# Fitting a minibinder to a restriction-modification specificity protein

This site poses a mixed chemical problem: aromatic and aliphatic side chains that favor burial lie among charges, amides and backbone groups that need polar partners. The target was a type I restriction modification DNA specificity domain-containing protein from Mycoplasmatota, and the binder was a helical chain of 91 residues. All structures and outcomes came from prediction, and nothing was measured.

Target: MNSKNIEDNFIIDGGGFVSKQEIKNNPGQYPVYSSQTSNNGKMGSINYYKYDGEFITWTTRGALAGSIFYRNEKFSVSNAGLLQAKDNQLSDVKFYYYVLKNSNLRTIMTIGSIPQFTVQMIKNINCIIPDNKEEQEQISNF

Starting binder: MSRYERLRARAERLEARGYLLQFFFALLDVLLARPDDEEARRELRALRPFIRAVFEFVEERGRENSPNFRQALRYLEEVVRRNPDLREVVE

Structure prediction before any mutation:
Amino acid sequence: MNSKNIEDNFIIDGGGFVSKQEIKNNPGQYPVYSSQTSNNGKMGSINYYKYDGEFITWTTRGALAGSIFYRNEKFSVSNAGLLQAKDNQLSDVKFYYYVLKNSNLRTIMTIGSIPQFTVQMIKNINCIIPDNKEEQEQISNF
Amino acid sequence: MSRYERLRARAERLEARGYLLQFFFALLDVLLARPDDEEARRELRALRPFIRAVFEFVEERGRENSPNFRQALRYLEEVVRRNPDLREVVE
Repeated sequence: MNSKNIEDNFIIDGGGFVSKQEIKNNPGQYPVYSSQTSNNGKMGSINYYKYDGEFITWTTRGALAGSIFYRNEKFSVSNAGLLQAKDNQLSDVKFYYYVLKNSNLRTIMTIGSIPQFTVQMIKNINCIIPDNKEEQEQISNF
Repeated sequence: MSRYERLRARAERLEARGYLLQFFFALLDVLLARPDDEEARRELRALRPFIRAVFEFVEERGRENSPNFRQALRYLEEVVRRNPDLREVVE
């Protein structure tokens, strides 16, 4: 059965950092997403953004590491991972979100004191996904 | 070539060409003809994340009542009725 590596279809970014003090000093309307799962992953709102558009974010640390979120907005992250499609015409980000959501990612988390889902781990994930435009159009036309 | 052998060959060609949704339905045809094909059952279960994604994507778009999707669901439900252990693939 054909499966595809996530790295072939997505630009993978290993998070960034925005402190609570930075948010306090620069309040605004743009969400900052972290590795929490409460409040849809939002730790606060700041007056600038680093990303704009369709992304998948995932939680990289904590008891619920490997939680997957779909984003289509202006935002920043603090210690959360990101996937951005290399070519939006060939990769439907929302469909990939549903594939990842259903892939039981927590079974591959590190065993130890604090669960992690690192950039290196997500690079090694293979998903069963369509790799041609005709199949993607068939799915879209249901 | 027997009916089962033709169905199995078709499924293999669809997989090789990357037509995953068609491959899924071809595996259902195989399992109706030979329910104890354990490799076909393993392949069908391995497609679960993909098929769940298709279902959720269809629902996200408000298309769960479209004629093509309902026809696909009716066929799938018939196969599951005859093979109850396959219900996990669709749920």

Each mutant was made from, and compared with, the best design so far. Edits always refer to the binder.

## p.Leu21Phe + p.Arg61His + p.Phe69Met

Leu21 and Phe69 lay against target Phe142, and Arg61 hydrogen-bonded to the backbone of target Ser140. Predicted binding was reduced. No reliable pose emerged, leaving the cause open.

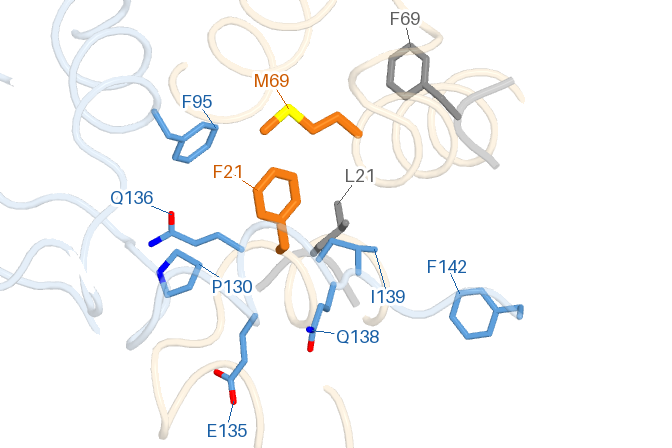
p.Leu21Phe and p.Phe69Met near target Gln138 and Phe142, with old side chains gray, new ones orange and target residues blue. These views use one predicted model apiece and draw its polar contacts as dashes; a bond that most other predictions lack is treated as absent in the text.

## p.Pro49Trp + p.Phe50His + p.Arg61Glu

Pro49 touched target Asn102, Phe50 nestled among target Phe95, Ile128, Pro130 and Ile139, and Arg61 met target Ser140. Computed binding went down, and placement was uncertain. Histidine may have suited that greasy patch poorly, though it was not tested alone.

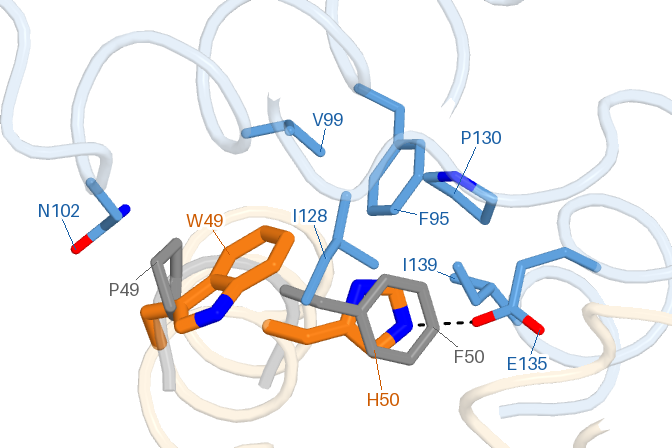
p.Phe50His and p.Pro49Trp near target Phe95, Asn102 and Ile128.

## p.Glu43Asp + p.Pro49Glu + p.Glu56Gln

Glu43 touched target Met1, Pro49 met target Asn102, and Glu56 formed a salt bridge with target Lys101. The mutant was less likely to bind, by the model. Without a dependable pose, no single edit could be blamed.

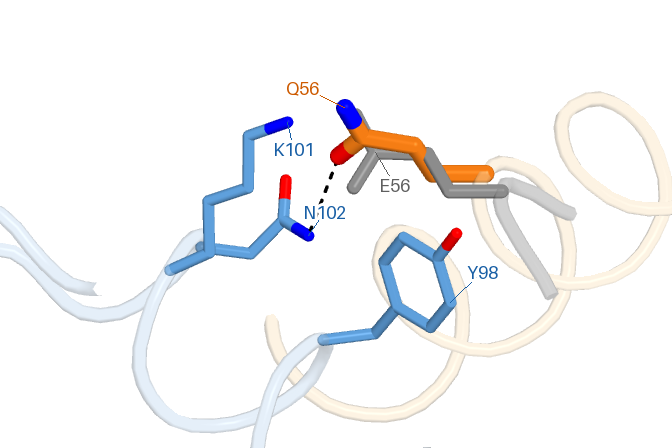
p.Glu56Gln beside target Tyr98, Lys101 and Asn102.

## p.Arg17His + p.Arg63Glu + p.Ser66Ala

Arg17 grazed target Asn132. Arg63 hydrogen-bonded to the backbone of target Phe142, which Ser66 only brushed. The edits were predicted to impair binding, and the pose was unresolved. An acid at 63 may have been unwelcome beside the target's terminal carboxylate.

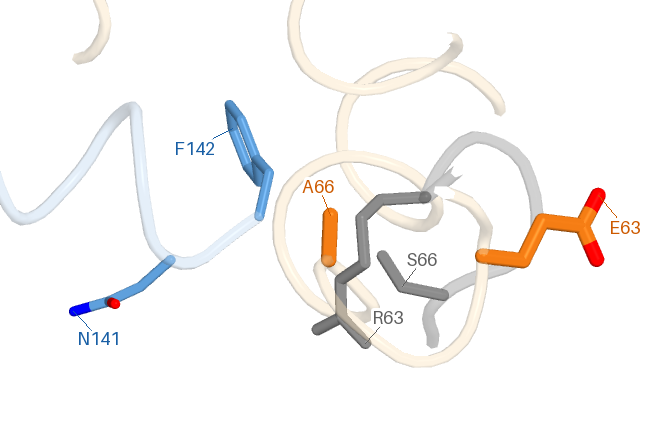
p.Arg63Glu and p.Ser66Ala, overlaid on the earlier pose, near target Asn141 and Phe142.

## p.Val54Tyr

Val54 sat against target Phe95, Ile139 and Phe142. Tyrosine was predicted to diminish binding. The model found no convincing arrangement, plausibly because the ring overfilled a space suited to valine.

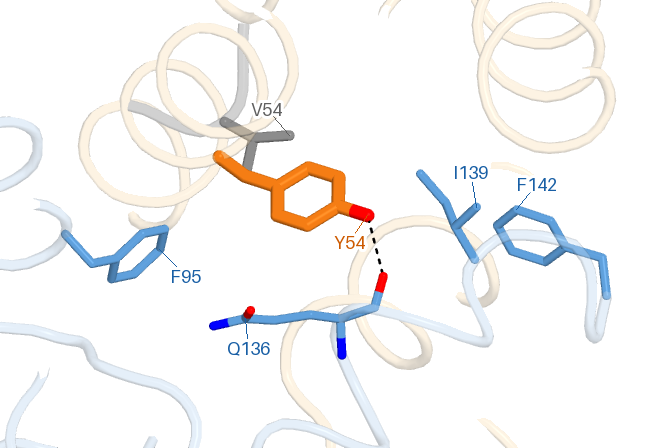
p.Val54Tyr among target Phe95, Ile139 and Phe142.

## p.Glu15Asp

Glu15, in the first helix, lay against target Met1 and hydrogen-bonded to its backbone, while its own backbone bonded to target Asn2. Computed binding rose sharply, and the edit was kept. Asp15 retained the Met1 contacts but lost the Asn2 bond. The shorter acid may have held the target's amino terminus with less flexibility, but the contacts did not explain so large a gain.

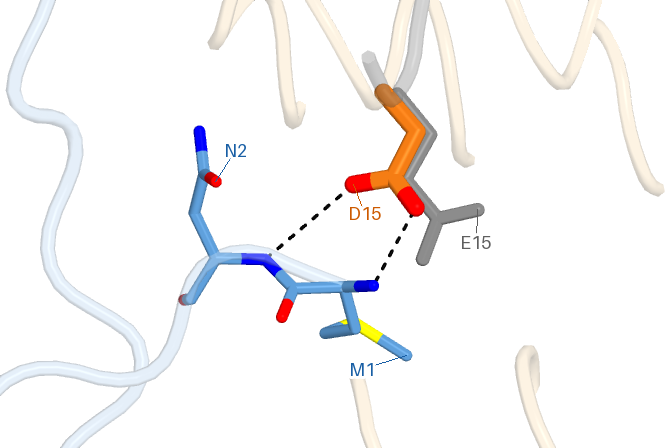
p.Glu15Asp beside target Met1 and Asn2.

## p.Arg17Trp + p.Glu60Lys + p.Arg63Ser

Arg17's backbone bonded to target Asn132, Glu60 paired with target Lys94 and Tyr98, and Arg63 held target Phe142. Predicted binding was greatly reduced, with no trustworthy pose. Repulsion between the new lysine and target Lys94 was one possible contributor.

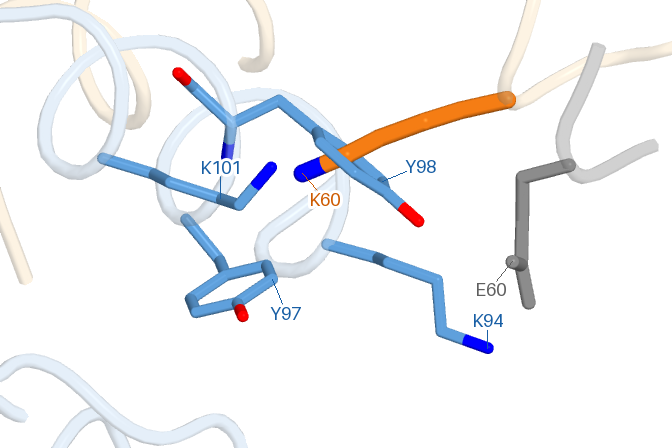
p.Glu60Lys, overlaid on the earlier pose, near target Lys94 and Tyr98.

## p.Leu20Tyr + p.Phe50Tyr + p.Glu56Asp

Leu20 touched target Pro130, Phe50 occupied the adjoining hydrophobic patch, and Glu56 reached target Tyr98, Lys101 and Asn102. The combination was predicted to improve binding and was carried forward.

Tyr20 lay against target Met1 and Ile128 and bonded to the backbone of target Asn2. Tyr50 kept the hydrophobic contacts and added a hydrogen bond to target Glu135, while Asp56 gave up the salt bridge. The tyrosines probably suited this boundary by offering both a ring and a hydroxyl, although neither was tested separately.

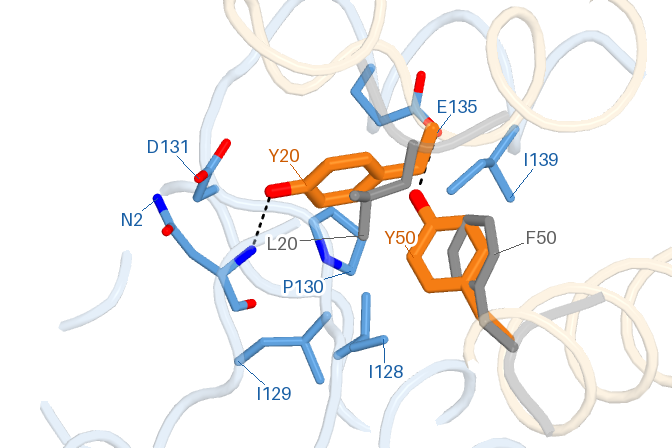
p.Phe50Tyr and p.Leu20Tyr near target Asn2, Ile128 and Glu135.

## p.Leu21Val + p.Pro35Gln + p.Arg52Lys

Leu21 rested on target Gln138 and Phe142, loop residue Pro35 had no lasting target contact, and Arg52 touched target Asn102. Computed binding fell steeply, and docking was uncertain. Valine may have lacked leucine's reach, but the other edits could also have mattered.

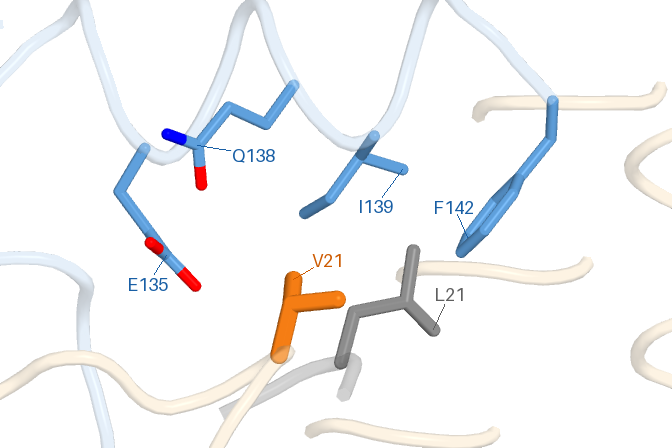
p.Leu21Val near target Glu135, Gln138 and Phe142.

## p.Leu47Thr

Leu47, in the third helix, leaned on target Met1. Threonine was predicted to impair binding. It still touched Met1, but binder Asp15 and Glu43 no longer packed there, suggesting that the smaller, more polar residue loosened the cradle around the methionine.

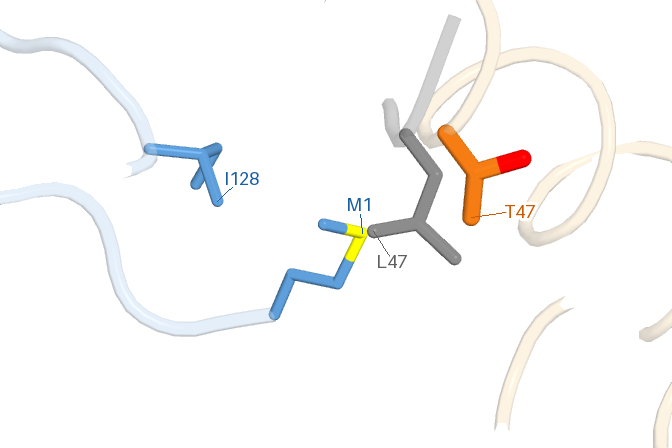
p.Leu47Thr beside target Met1 and Ile128.

## p.Gly18Ala + p.Asp56Glu + p.Arg63Ile

Gly18's backbone bonded to target Asn132, Asp56 to target Asn102, and Arg63 to the backbone of target Asn141. The mutant was far less likely to bind, by the model, and had no settled pose. Alanine may have strained the loop, and isoleucine could not replace arginine's side-chain hydrogen bonding.

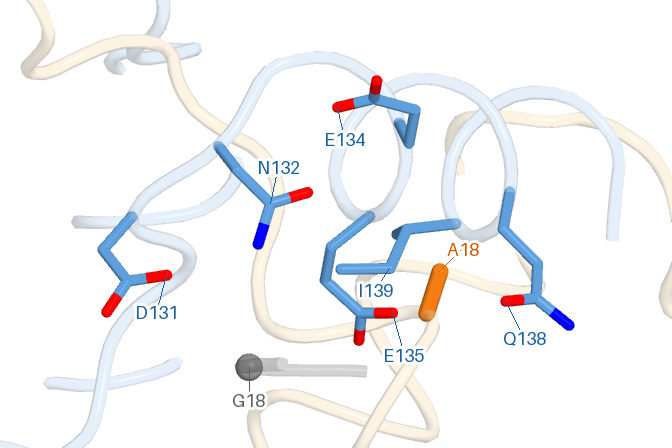
p.Gly18Ala, overlaid on the earlier pose, near target Asn132 and Glu135.

## p.Phe69Trp

Phe69, in the fourth helix, packed against target Phe142. Predicted binding was reduced. Trp69 kept that contact, but binder Phe25 lost its own, and binder Gly18 lost its bond to target Asn132. Despite new hydrogen bonds elsewhere, the larger ring may have unsettled the fit.

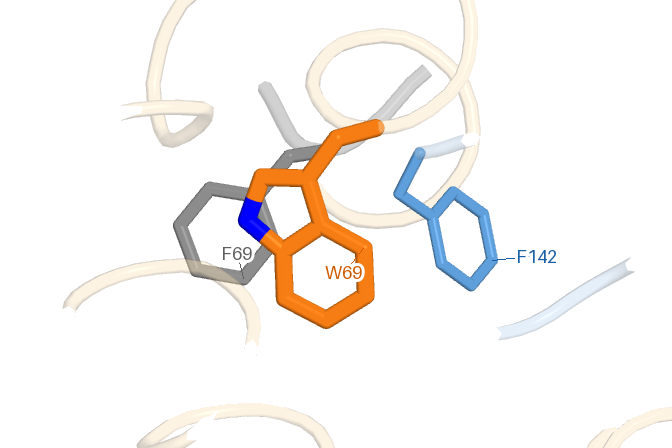
p.Phe69Trp beside target Phe142.

## p.Phe69Tyr

The same phenylalanine against target Phe142 became tyrosine. This was predicted to boost binding and was retained. Tyr69 preserved the contact, and binder Phe55 joined it. A single ring apparently fitted better than tryptophan's fused pair, though no hydrogen bond to the target explained the advantage over phenylalanine.

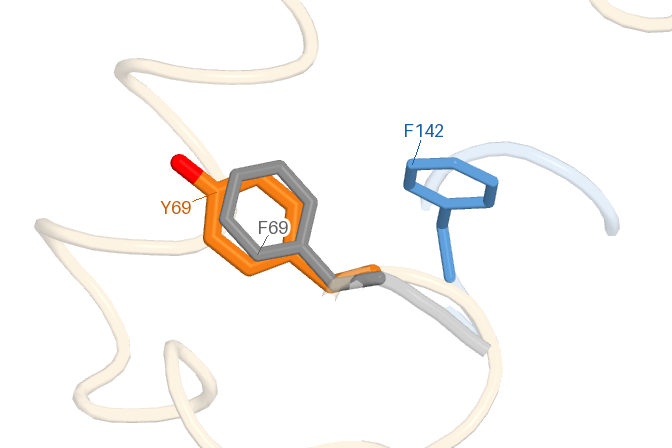
p.Phe69Tyr beside target Phe142.

## p.Arg17Tyr

Arg17, at the end of the first helix, only skimmed target Asn132. Computed binding dropped dramatically, leaving no credible pose. So faint a contact did not explain the loss. Since the histidine and tryptophan mutants had also fared poorly, albeit with other edits, this position may have needed a flexible or positively charged side chain.

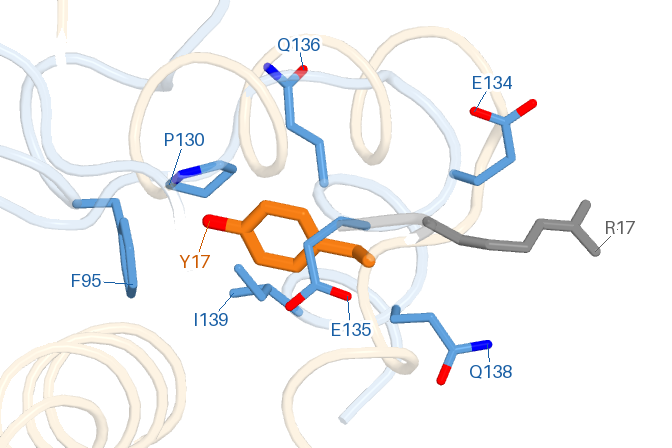
p.Arg17Tyr, overlaid on the earlier pose, near target Glu134 and Glu135.

## p.Tyr19Asn

Loop residue Tyr19 lay against target Glu134. Predicted binding was essentially unchanged, and tyrosine stayed. Asn19 merely brushed target Glu135 and Gln138, suggesting that the ring had contributed little.

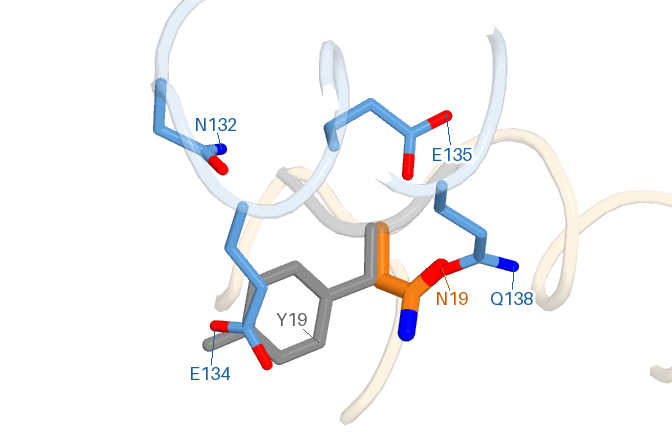
p.Tyr19Asn near target Glu134, Glu135 and Gln138.

## p.Tyr50Val + p.Phe57Glu + p.Arg61Ser

Tyr50 filled the hydrophobic patch, Phe57 covered target Phe95, Tyr98 and Ile139, and Arg61 bonded to the backbone of target Ile139 and Ser140. The edits were predicted to diminish binding severely, and the binder could not be placed reliably. Together they probably removed too much packing and put a charge against nonpolar surface.

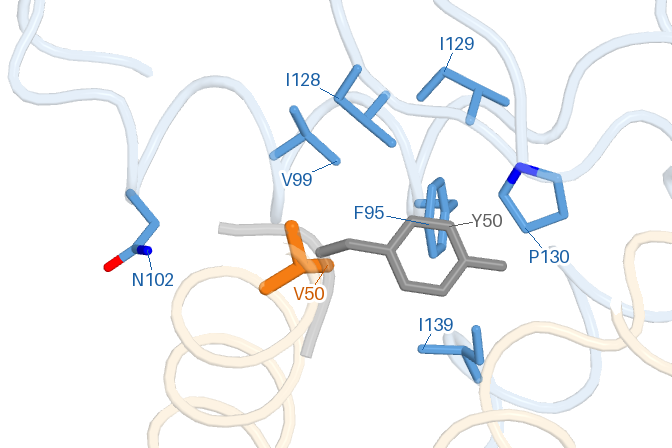
p.Tyr50Val among target Phe95, Ile128, Pro130 and Ile139.

## p.Asp56Glu

Asp56 touched target Tyr98 and hydrogen-bonded to target Asn102. Computed binding held about steady, so aspartate remained. Glu56 kept those contacts and restored the salt bridge to target Lys101, which apparently added little. This also pointed to the edits at 18 or 63 as the cause of the earlier loss with p.Asp56Glu.

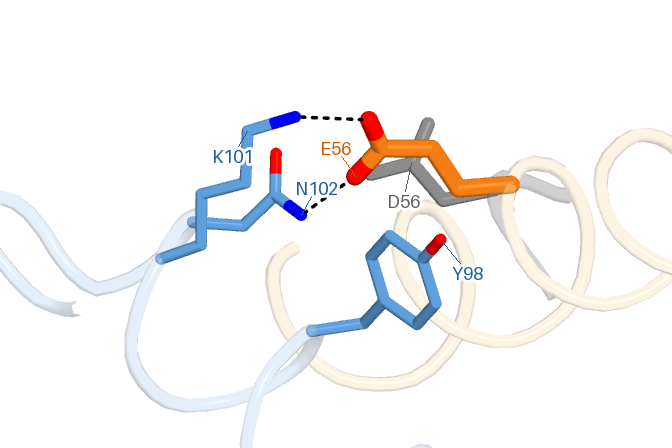
p.Asp56Glu beside target Tyr98, Lys101 and Asn102.

## p.Arg13Glu + p.Glu43Phe + p.Phe57Leu

Arg13 made no persistent target contact, Glu43 touched target Met1, and Phe57 spread across target Asp92, Lys94, Phe95, Tyr98 and Ile139. Predicted binding was improved, and all three edits were kept. Glu13 stayed clear of the target, Phe43 packed against Met1, and Leu57 retained only Tyr98. A ring may have suited methionine better than an acid did, but the credit could not be divided.

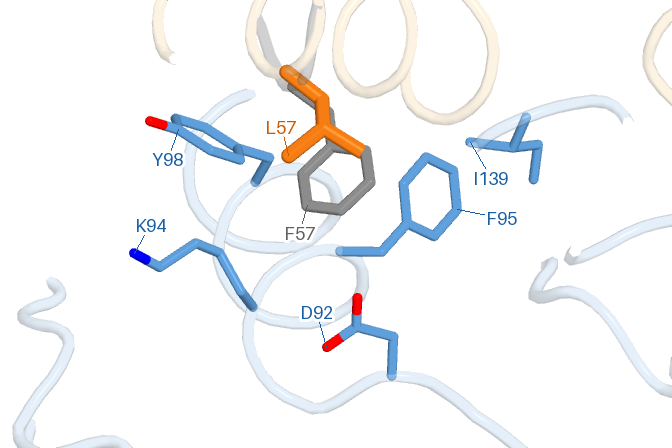
p.Phe57Leu near target Lys94, Phe95 and Tyr98.

## What this target wants from a binder

That last mutant was the best overall, with a confidently modelled interface and far better predicted binding than the start. It carried p.Arg13Glu + p.Glu15Asp + p.Leu20Tyr + p.Glu43Phe + p.Leu47Thr's parent leucine unchanged, together with p.Phe50Tyr + p.Glu56Asp + p.Phe57Leu + p.Phe69Tyr.

Final binder: MSRYERLRARAEELDARGYYLQFFFALLDVLLARPDDEEARRFLRALRPYIRAVFDLVEERGRENSPNYRQALRYLEEVVRRNPDLREVVE

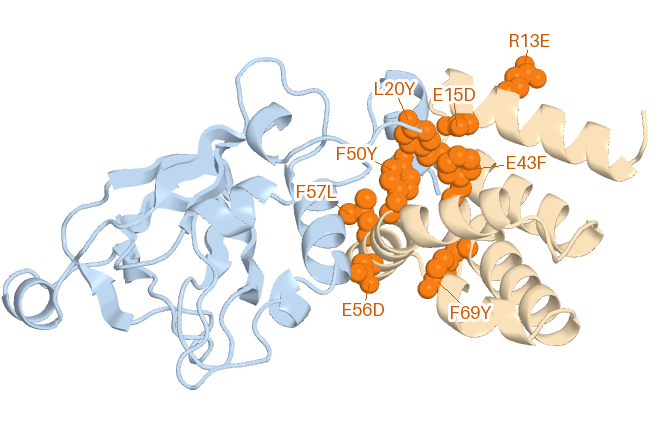
The final complex, with the target pale blue, the binder pale orange and side chains differing from the start as orange spheres.

The predictions favored enclosing both ends of the target chain. Around target Met1, they favored a short acid at binder position 15 and hydrophobic packing from Tyr20, Phe23, Phe43 and Leu47. Around target Phe142, they favored binder Leu21, a compact Val54 and tyrosine at 69. Between these, binder Tyr50 covered the hydrophobic patch while bonding to target Glu135. At the polar rim, either acid served at binder position 56, and binder Glu60 paired with target Lys94.

The predictions argued against tyrosine at binder positions 17 or 54, threonine at 47 and tryptophan at 69. More tentatively, since the evidence came from combined edits, they discouraged shrinking residue 50, reversing the charge at 60, or replacing Gly18, Arg61 or Arg63.